Interviewer: The target is a Two component regulator three Y domain-containing protein: MTNEVNWEAAYNDLKSQITFMMEDTRQLLVDNPVKLKINKIVVDKDETFSSLIVDASGDTMMYACYLYHQRSKKELVKTKYQYSNTFVFQLPKGKYFARLFVKNRMTGQKEIDTISFTV

The starting binder is a nanobody, numbered sequentially along its chain: QVQLQESGGGLVQPGGSLRLSCAASGFTFDNVALGWFRQAPGKEREFVAASYSGSDLTNYADSVKGRFTISTDNAKNTVYLQMNSLNSGDTAVYYCAAYRARLRRDGTVSRDWYWGQGTQVTVSS

Where do they meet?

Designer: On a face of the target whose strands carry Val42, Asp44, Ile53, Val88 and Phe89, bordered by loops bearing Phe49, Lys80, Gln82 and Gln90. Nothing here is measured: every structure and every effect on binding is a model's prediction.

Interviewer: Is Arg102→Lys/Val109→Ile/Arg111→Ser in the binder's CDR3 predicted to gain affinity?

Designer: No, predicted affinity falls sharply. Originally, Arg102 grazes target Ile53, Val109 packs against target Asp44 and Ile53, and Arg111 forms a salt bridge with Asp44. Serine cannot supply that charge, a plausible cause, but this candidate has no reliable pose to inspect. The starting design stays.

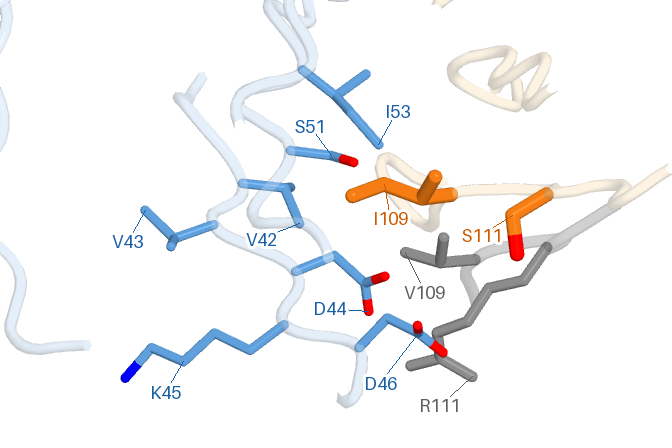
Val109→Ile/Arg111→Ser overlaid on the earlier pose near target Asp44 and Ile53, with old side chains gray, new ones orange and target residues blue. In every panel, a dashed line is a polar contact in that particular model; the description keeps to bonds found in a majority of the models.

Interviewer: What is the predicted effect of Tyr52→Trp/Trp113→Met?

Designer: Negative. In CDR2, Tyr52 lies against target Val88, Phe89 and Gln90, hydrogen-bonding to the Gln90 backbone. Tryptophan shifts toward Thr86 and Phe87 and loses that bond. In CDR3, Met113 keeps target Phe49 but gives up Thr48. Binder Gly54 also loses its backbone bond to target Lys80, suggesting a displaced CDR2.

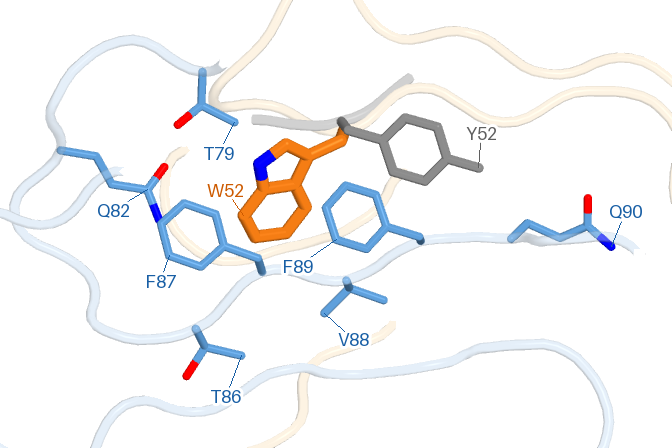
Tyr52→Trp beside target Thr86, Phe87, Val88, Phe89 and Gln90.

Interviewer: Tell me whether Ala33→Met/Asn59→Tyr improves predicted affinity.

Designer: No, it holds about steady. In CDR1, methionine adds target Phe89 to alanine's contacts with Phe49 and Val88. In CDR2, Tyr59 packs against target Phe89 and Gln90 but surrenders asparagine's hydrogen bonds to Gln90, while binder Tyr52 and Gly54 lose their original bonds. Gains and losses seem to cancel, and neither swap is kept.

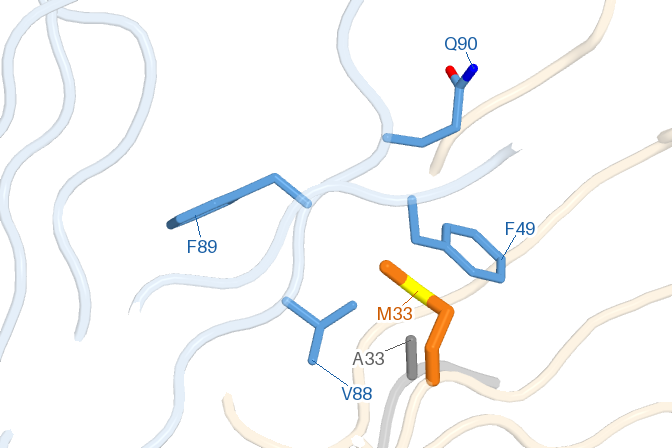
Ala33→Met beside target Phe49, Val88 and Phe89.

Interviewer: Consider Tyr99→Ser/Ala101→Ser. Does it raise, lower or preserve predicted binding?

Designer: It lowers it greatly, leaving no dependable pose. CDR3's Tyr99 covers target Asp46, Phe49 and Val88, and serine is probably too small to replace that ring. Ala101 bonds to target Thr86 through its backbone, which serine could in principle still do.

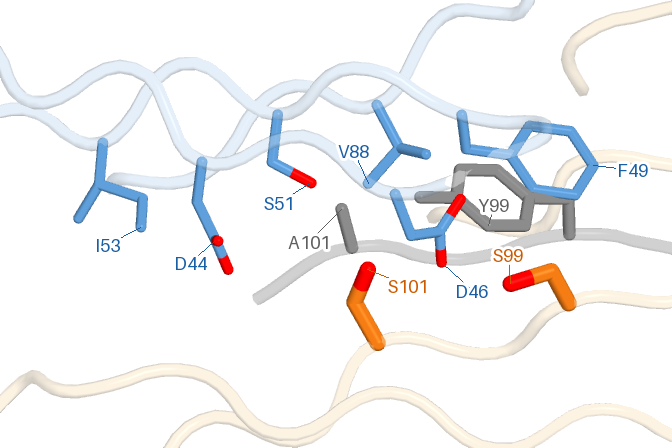
Tyr99→Ser/Ala101→Ser near target Asp46, Phe49 and Val88.

Interviewer: Is Ser55→Met/Leu103→Asn expected to gain affinity?

Designer: No, a large loss is predicted, with no trustworthy placement. CDR2's Ser55 normally touches target Thr79, and CDR3's Leu103 rests on target Val42, Ile53 and Asp55. A polar amide likely suits that valine and isoleucine poorly, though the methionine may contribute.

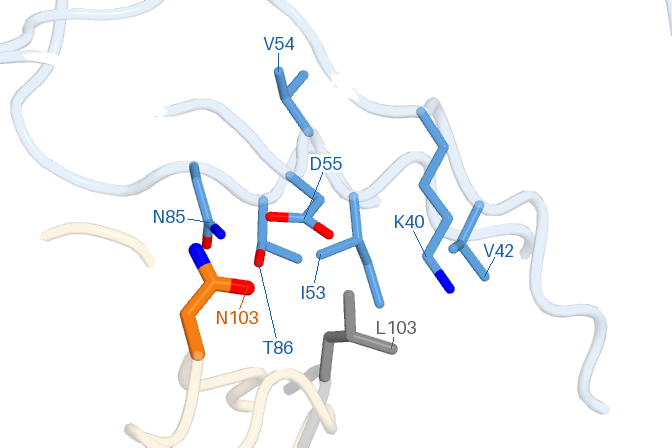
Leu103→Asn overlaid on the earlier pose near target Val42, Ile53 and Asp55.

Interviewer: What is the predicted effect of Ser53→Trp/Leu103→Tyr/Val109→Ala?

Designer: Strongly negative, and the pose is uncertain. CDR2's Ser53 only brushes target Gln82, but Leu103 and Val109 both pack against target Ile53. Enlarging one and shrinking the other may spoil their fit, or tryptophan may crowd CDR2.

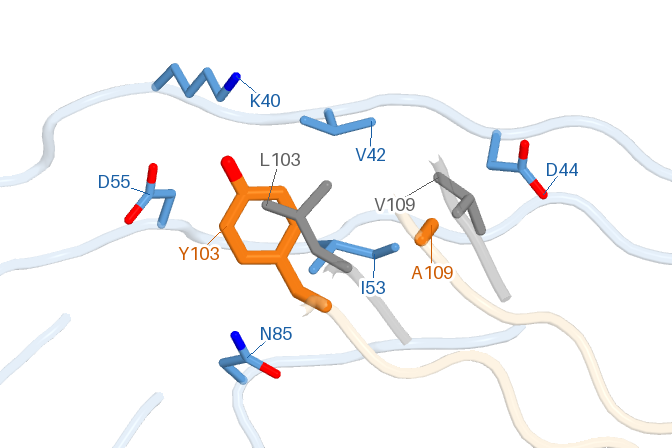
Leu103→Tyr/Val109→Ala overlaid on the earlier pose near target Val42, Asp44 and Ile53.

Interviewer: Does Asn31→Phe/Gly54→Asn improve modelled affinity?

Designer: Yes, it improves. In CDR1, Phe31 packs against target Ser84, which asparagine hardly reached. In CDR2, Asn54 keeps glycine's backbone bond to target Lys80, touches Thr79 and hydrogen-bonds to Gln82. An amide seems well matched to this polar loop, although the swaps share the credit. This becomes the best design so far.

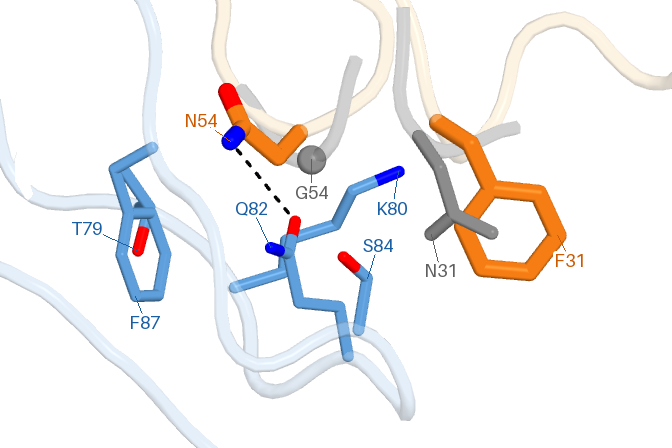
Asn31→Phe/Gly54→Asn near target Thr79, Lys80, Gln82 and Ser84.

Interviewer: Take Tyr99→Asn/Arg111→Thr on that design. Does predicted binding rise, fall or hold?

Designer: It falls steeply, and the candidate cannot be placed with confidence. The binder gives up both the ring covering target Phe49 and Val88 and the charge paired with target Asp44. Short, neutral, polar side chains presumably replace neither.

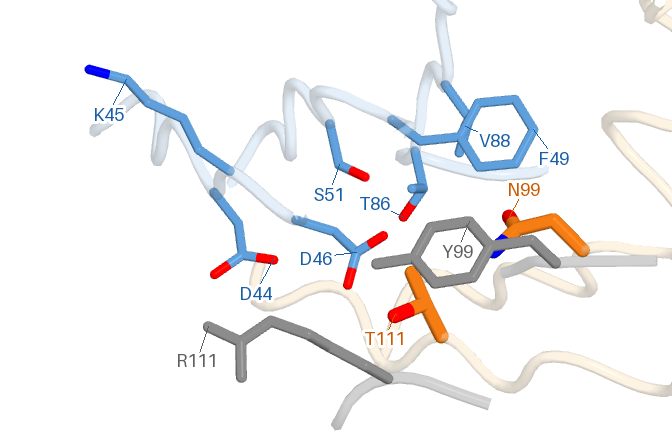
Tyr99→Asn/Arg111→Thr overlaid on the earlier pose near target Asp44, Phe49 and Val88.

Interviewer: Is Asp30→Glu/Leu57→Asn a predicted gain in affinity?

Designer: No, it is a predicted loss. CDR1's Asp30 has no steady contact, and glutamate merely grazes target Tyr83. CDR2's Leu57 packs against target Val77 and Phe89, whereas asparagine retains only Val77. Losing that hydrophobic contact is the likelier cause.

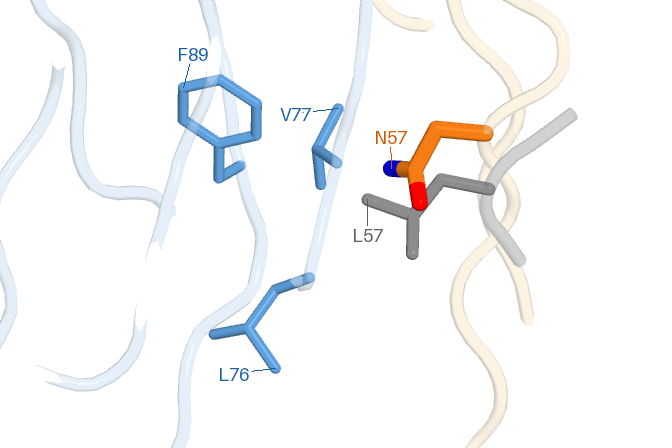
Leu57→Asn beside target Val77 and Phe89.

Interviewer: How does Phe31→Ile/Ala33→Tyr affect modelled binding?

Designer: Negatively. Ile31 lets go of target Ser84. Tyr33 keeps target Phe49 and Val88 and adds a hydrogen bond to Gln90, but the binder's framework residues Phe37 and Phe47 lose target Thr48, and binder Asn59 stops packing against Gln90. The bulky ring may gain its contacts at its neighbours' expense.

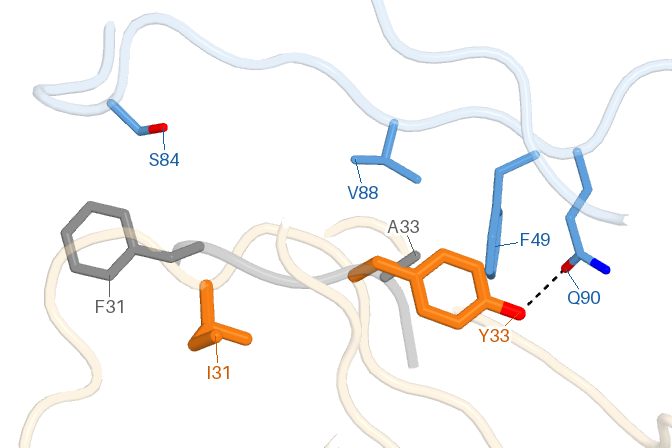
Phe31→Ile/Ala33→Tyr near target Phe49, Ser84, Val88 and Gln90.

Interviewer: Tell me whether Asp30→Met/Trp113→Leu improves predicted affinity.

Designer: No, it drops heavily, with no credible pose. Asp30 has no stable partner to lose, while Trp113 lies against target Thr48 and Phe49. Leucine may fit there poorly, but the old contacts cannot tell us which swap matters.

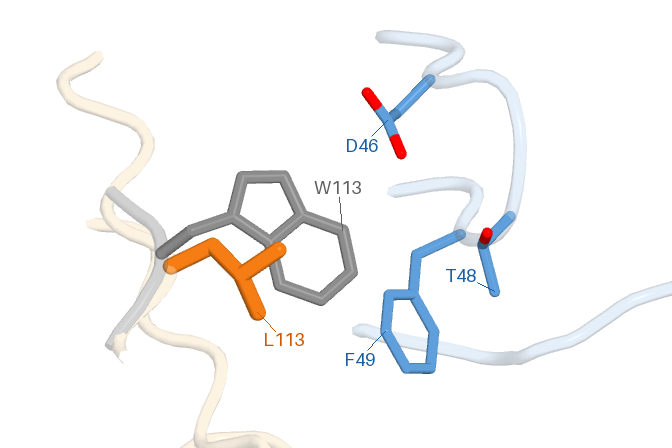
Trp113→Leu overlaid on the earlier pose near target Asp46, Thr48 and Phe49.

Interviewer: Consider Asn54→His/Ser55→Thr/Tyr99→Met. Does it raise, lower or preserve expected binding?

Designer: It lowers it substantially, and no clear pose emerges. Histidine may not reproduce Asn54's bond to target Gln82, and threonine adds a branch beside target Thr79. Methionine is hydrophobic but lacks Tyr99's flat ring for covering target Phe49 and Val88. Any of these could contribute.

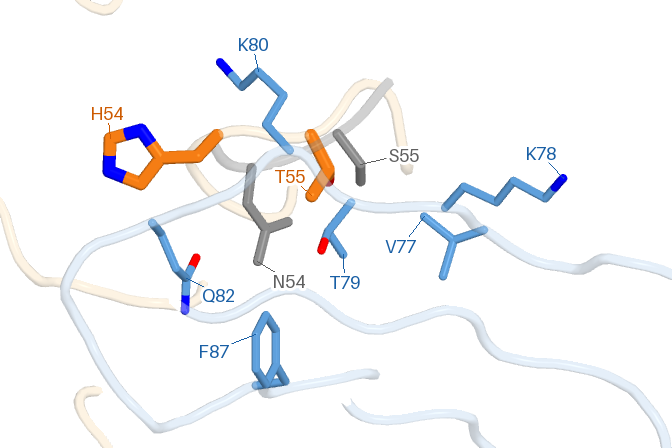
Asn54→His/Ser55→Thr overlaid on the earlier pose near target Thr79, Lys80 and Gln82.

Interviewer: Is Tyr52→Trp/Asn54→His/Tyr99→His predicted to gain affinity?

Designer: No, the predicted loss is large and the placement unreliable. Both binder tyrosines flanking target Val88 change, along with the asparagine bonded to target Gln82. Aromatic replacements are apparently not enough in this combination, perhaps because size and hydrogen-bond geometry matter too.

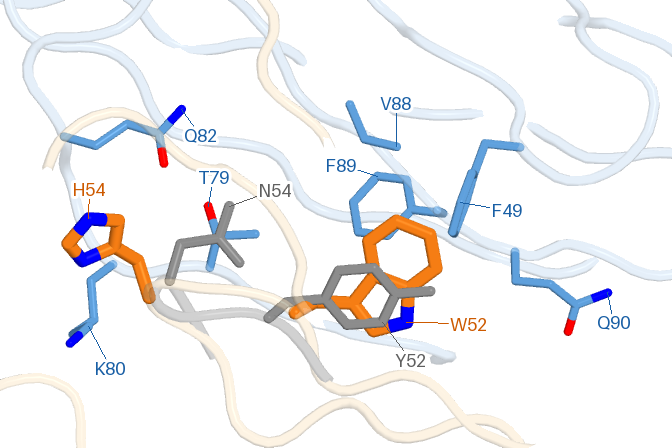
Tyr52→Trp/Asn54→His overlaid on the earlier pose near target Gln82, Val88, Phe89 and Gln90.

Interviewer: What is the predicted effect of Phe31→Gly/Ser53→His?

Designer: Positive. Gly31 trades phenylalanine's packing on target Ser84 for glancing contacts, and His53 brushes target Gln82 where serine brushed Lys80. The gains appear elsewhere: binder Asp30 now packs against Gln82 and bonds to the backbone of target Tyr83, and binder Tyr52 reaches target Phe49, although the framework loses Thr48. Glycine may let CDR1 settle closer. This is now the best design so far.

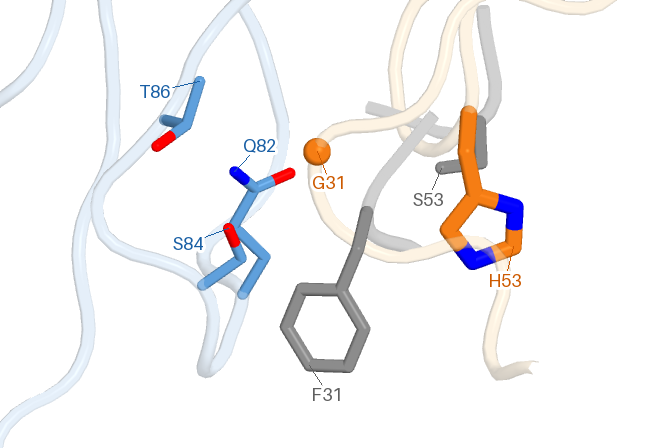
Phe31→Gly/Ser53→His near target Gln82, Ser84 and Thr86, with the old binder overlaid on the new pose.

Interviewer: Does Asn59→Thr/Asp112→Tyr/Trp113→His improve predicted affinity?

Designer: Yes, it improves, and the swaps are kept. Thr59 hydrogen-bonds to target Gln90, where asparagine was only packing. CDR3 position 112 has no steady contact before or after. His113 leaves target Thr48 and Phe49 and just grazes Asp46, while binder Phe37 regains both, Phe47 regains Thr48, and Ala50 and Tyr52 lose Phe49. The framework may be taking over from tryptophan, but no swap can be credited alone.

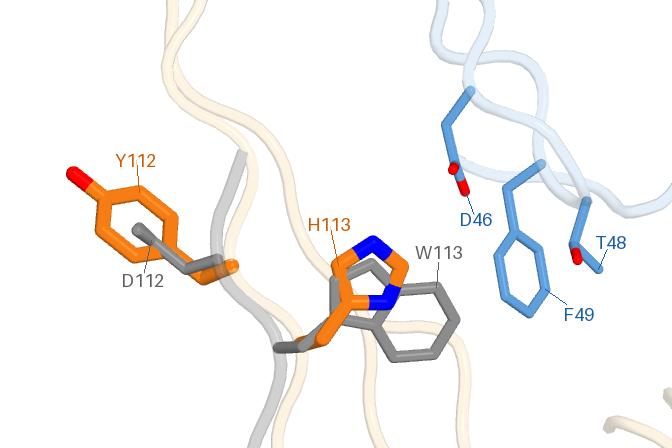
Asp112→Tyr/Trp113→His near target Asp46, Thr48 and Phe49.

Interviewer: Which design is best overall?

Designer: That last candidate, predicted to bind far better than the start, with a confidently modelled interface. It carries Asn31→Gly/Ser53→His/Gly54→Asn/Asn59→Thr/Asp112→Tyr/Trp113→His: QVQLQESGGGLVQPGGSLRLSCAASGFTFDGVALGWFRQAPGKEREFVAASYHNSDLTTYADSVKGRFTISTDNAKNTVYLQMNSLNSGDTAVYYCAAYRARLRRDGTVSRYHYWGQGTQVTVSS

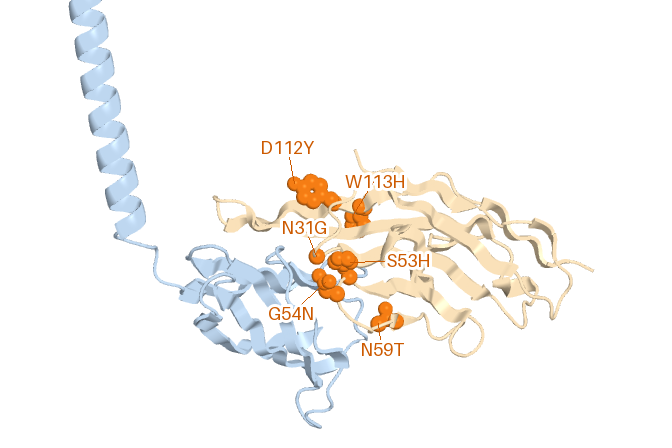
The final complex, with the target pale blue, the binder pale orange and side chains that differ from the start as orange spheres.

Interviewer: What does this target want from a binder?

Designer: The predictions favor hydrophobic cover for target Phe49, Val88 and Phe89, supplied by the binder's aromatic Phe37, Phe47, Tyr52 and Tyr99, small Ala33 and aliphatic Leu57. Around target Ile53 they favor the aliphatic Leu103 and Val109, with Arg111's positive charge facing target Asp44.

At the edges they favor compact hydrogen-bonding groups: binder Asp30 against the backbone of target Tyr83 and Ser84, Asn54 at target Lys80 and Gln82, and Thr59 at target Gln90. Binder position 31 needs no large side chain, and 113 need not be tryptophan.

They argue against replacing binder Tyr99, Leu103 or Arg111, making Leu57 polar, or putting tryptophan at 52 or tyrosine at 33. Every swap came with others, so these preferences remain inferences.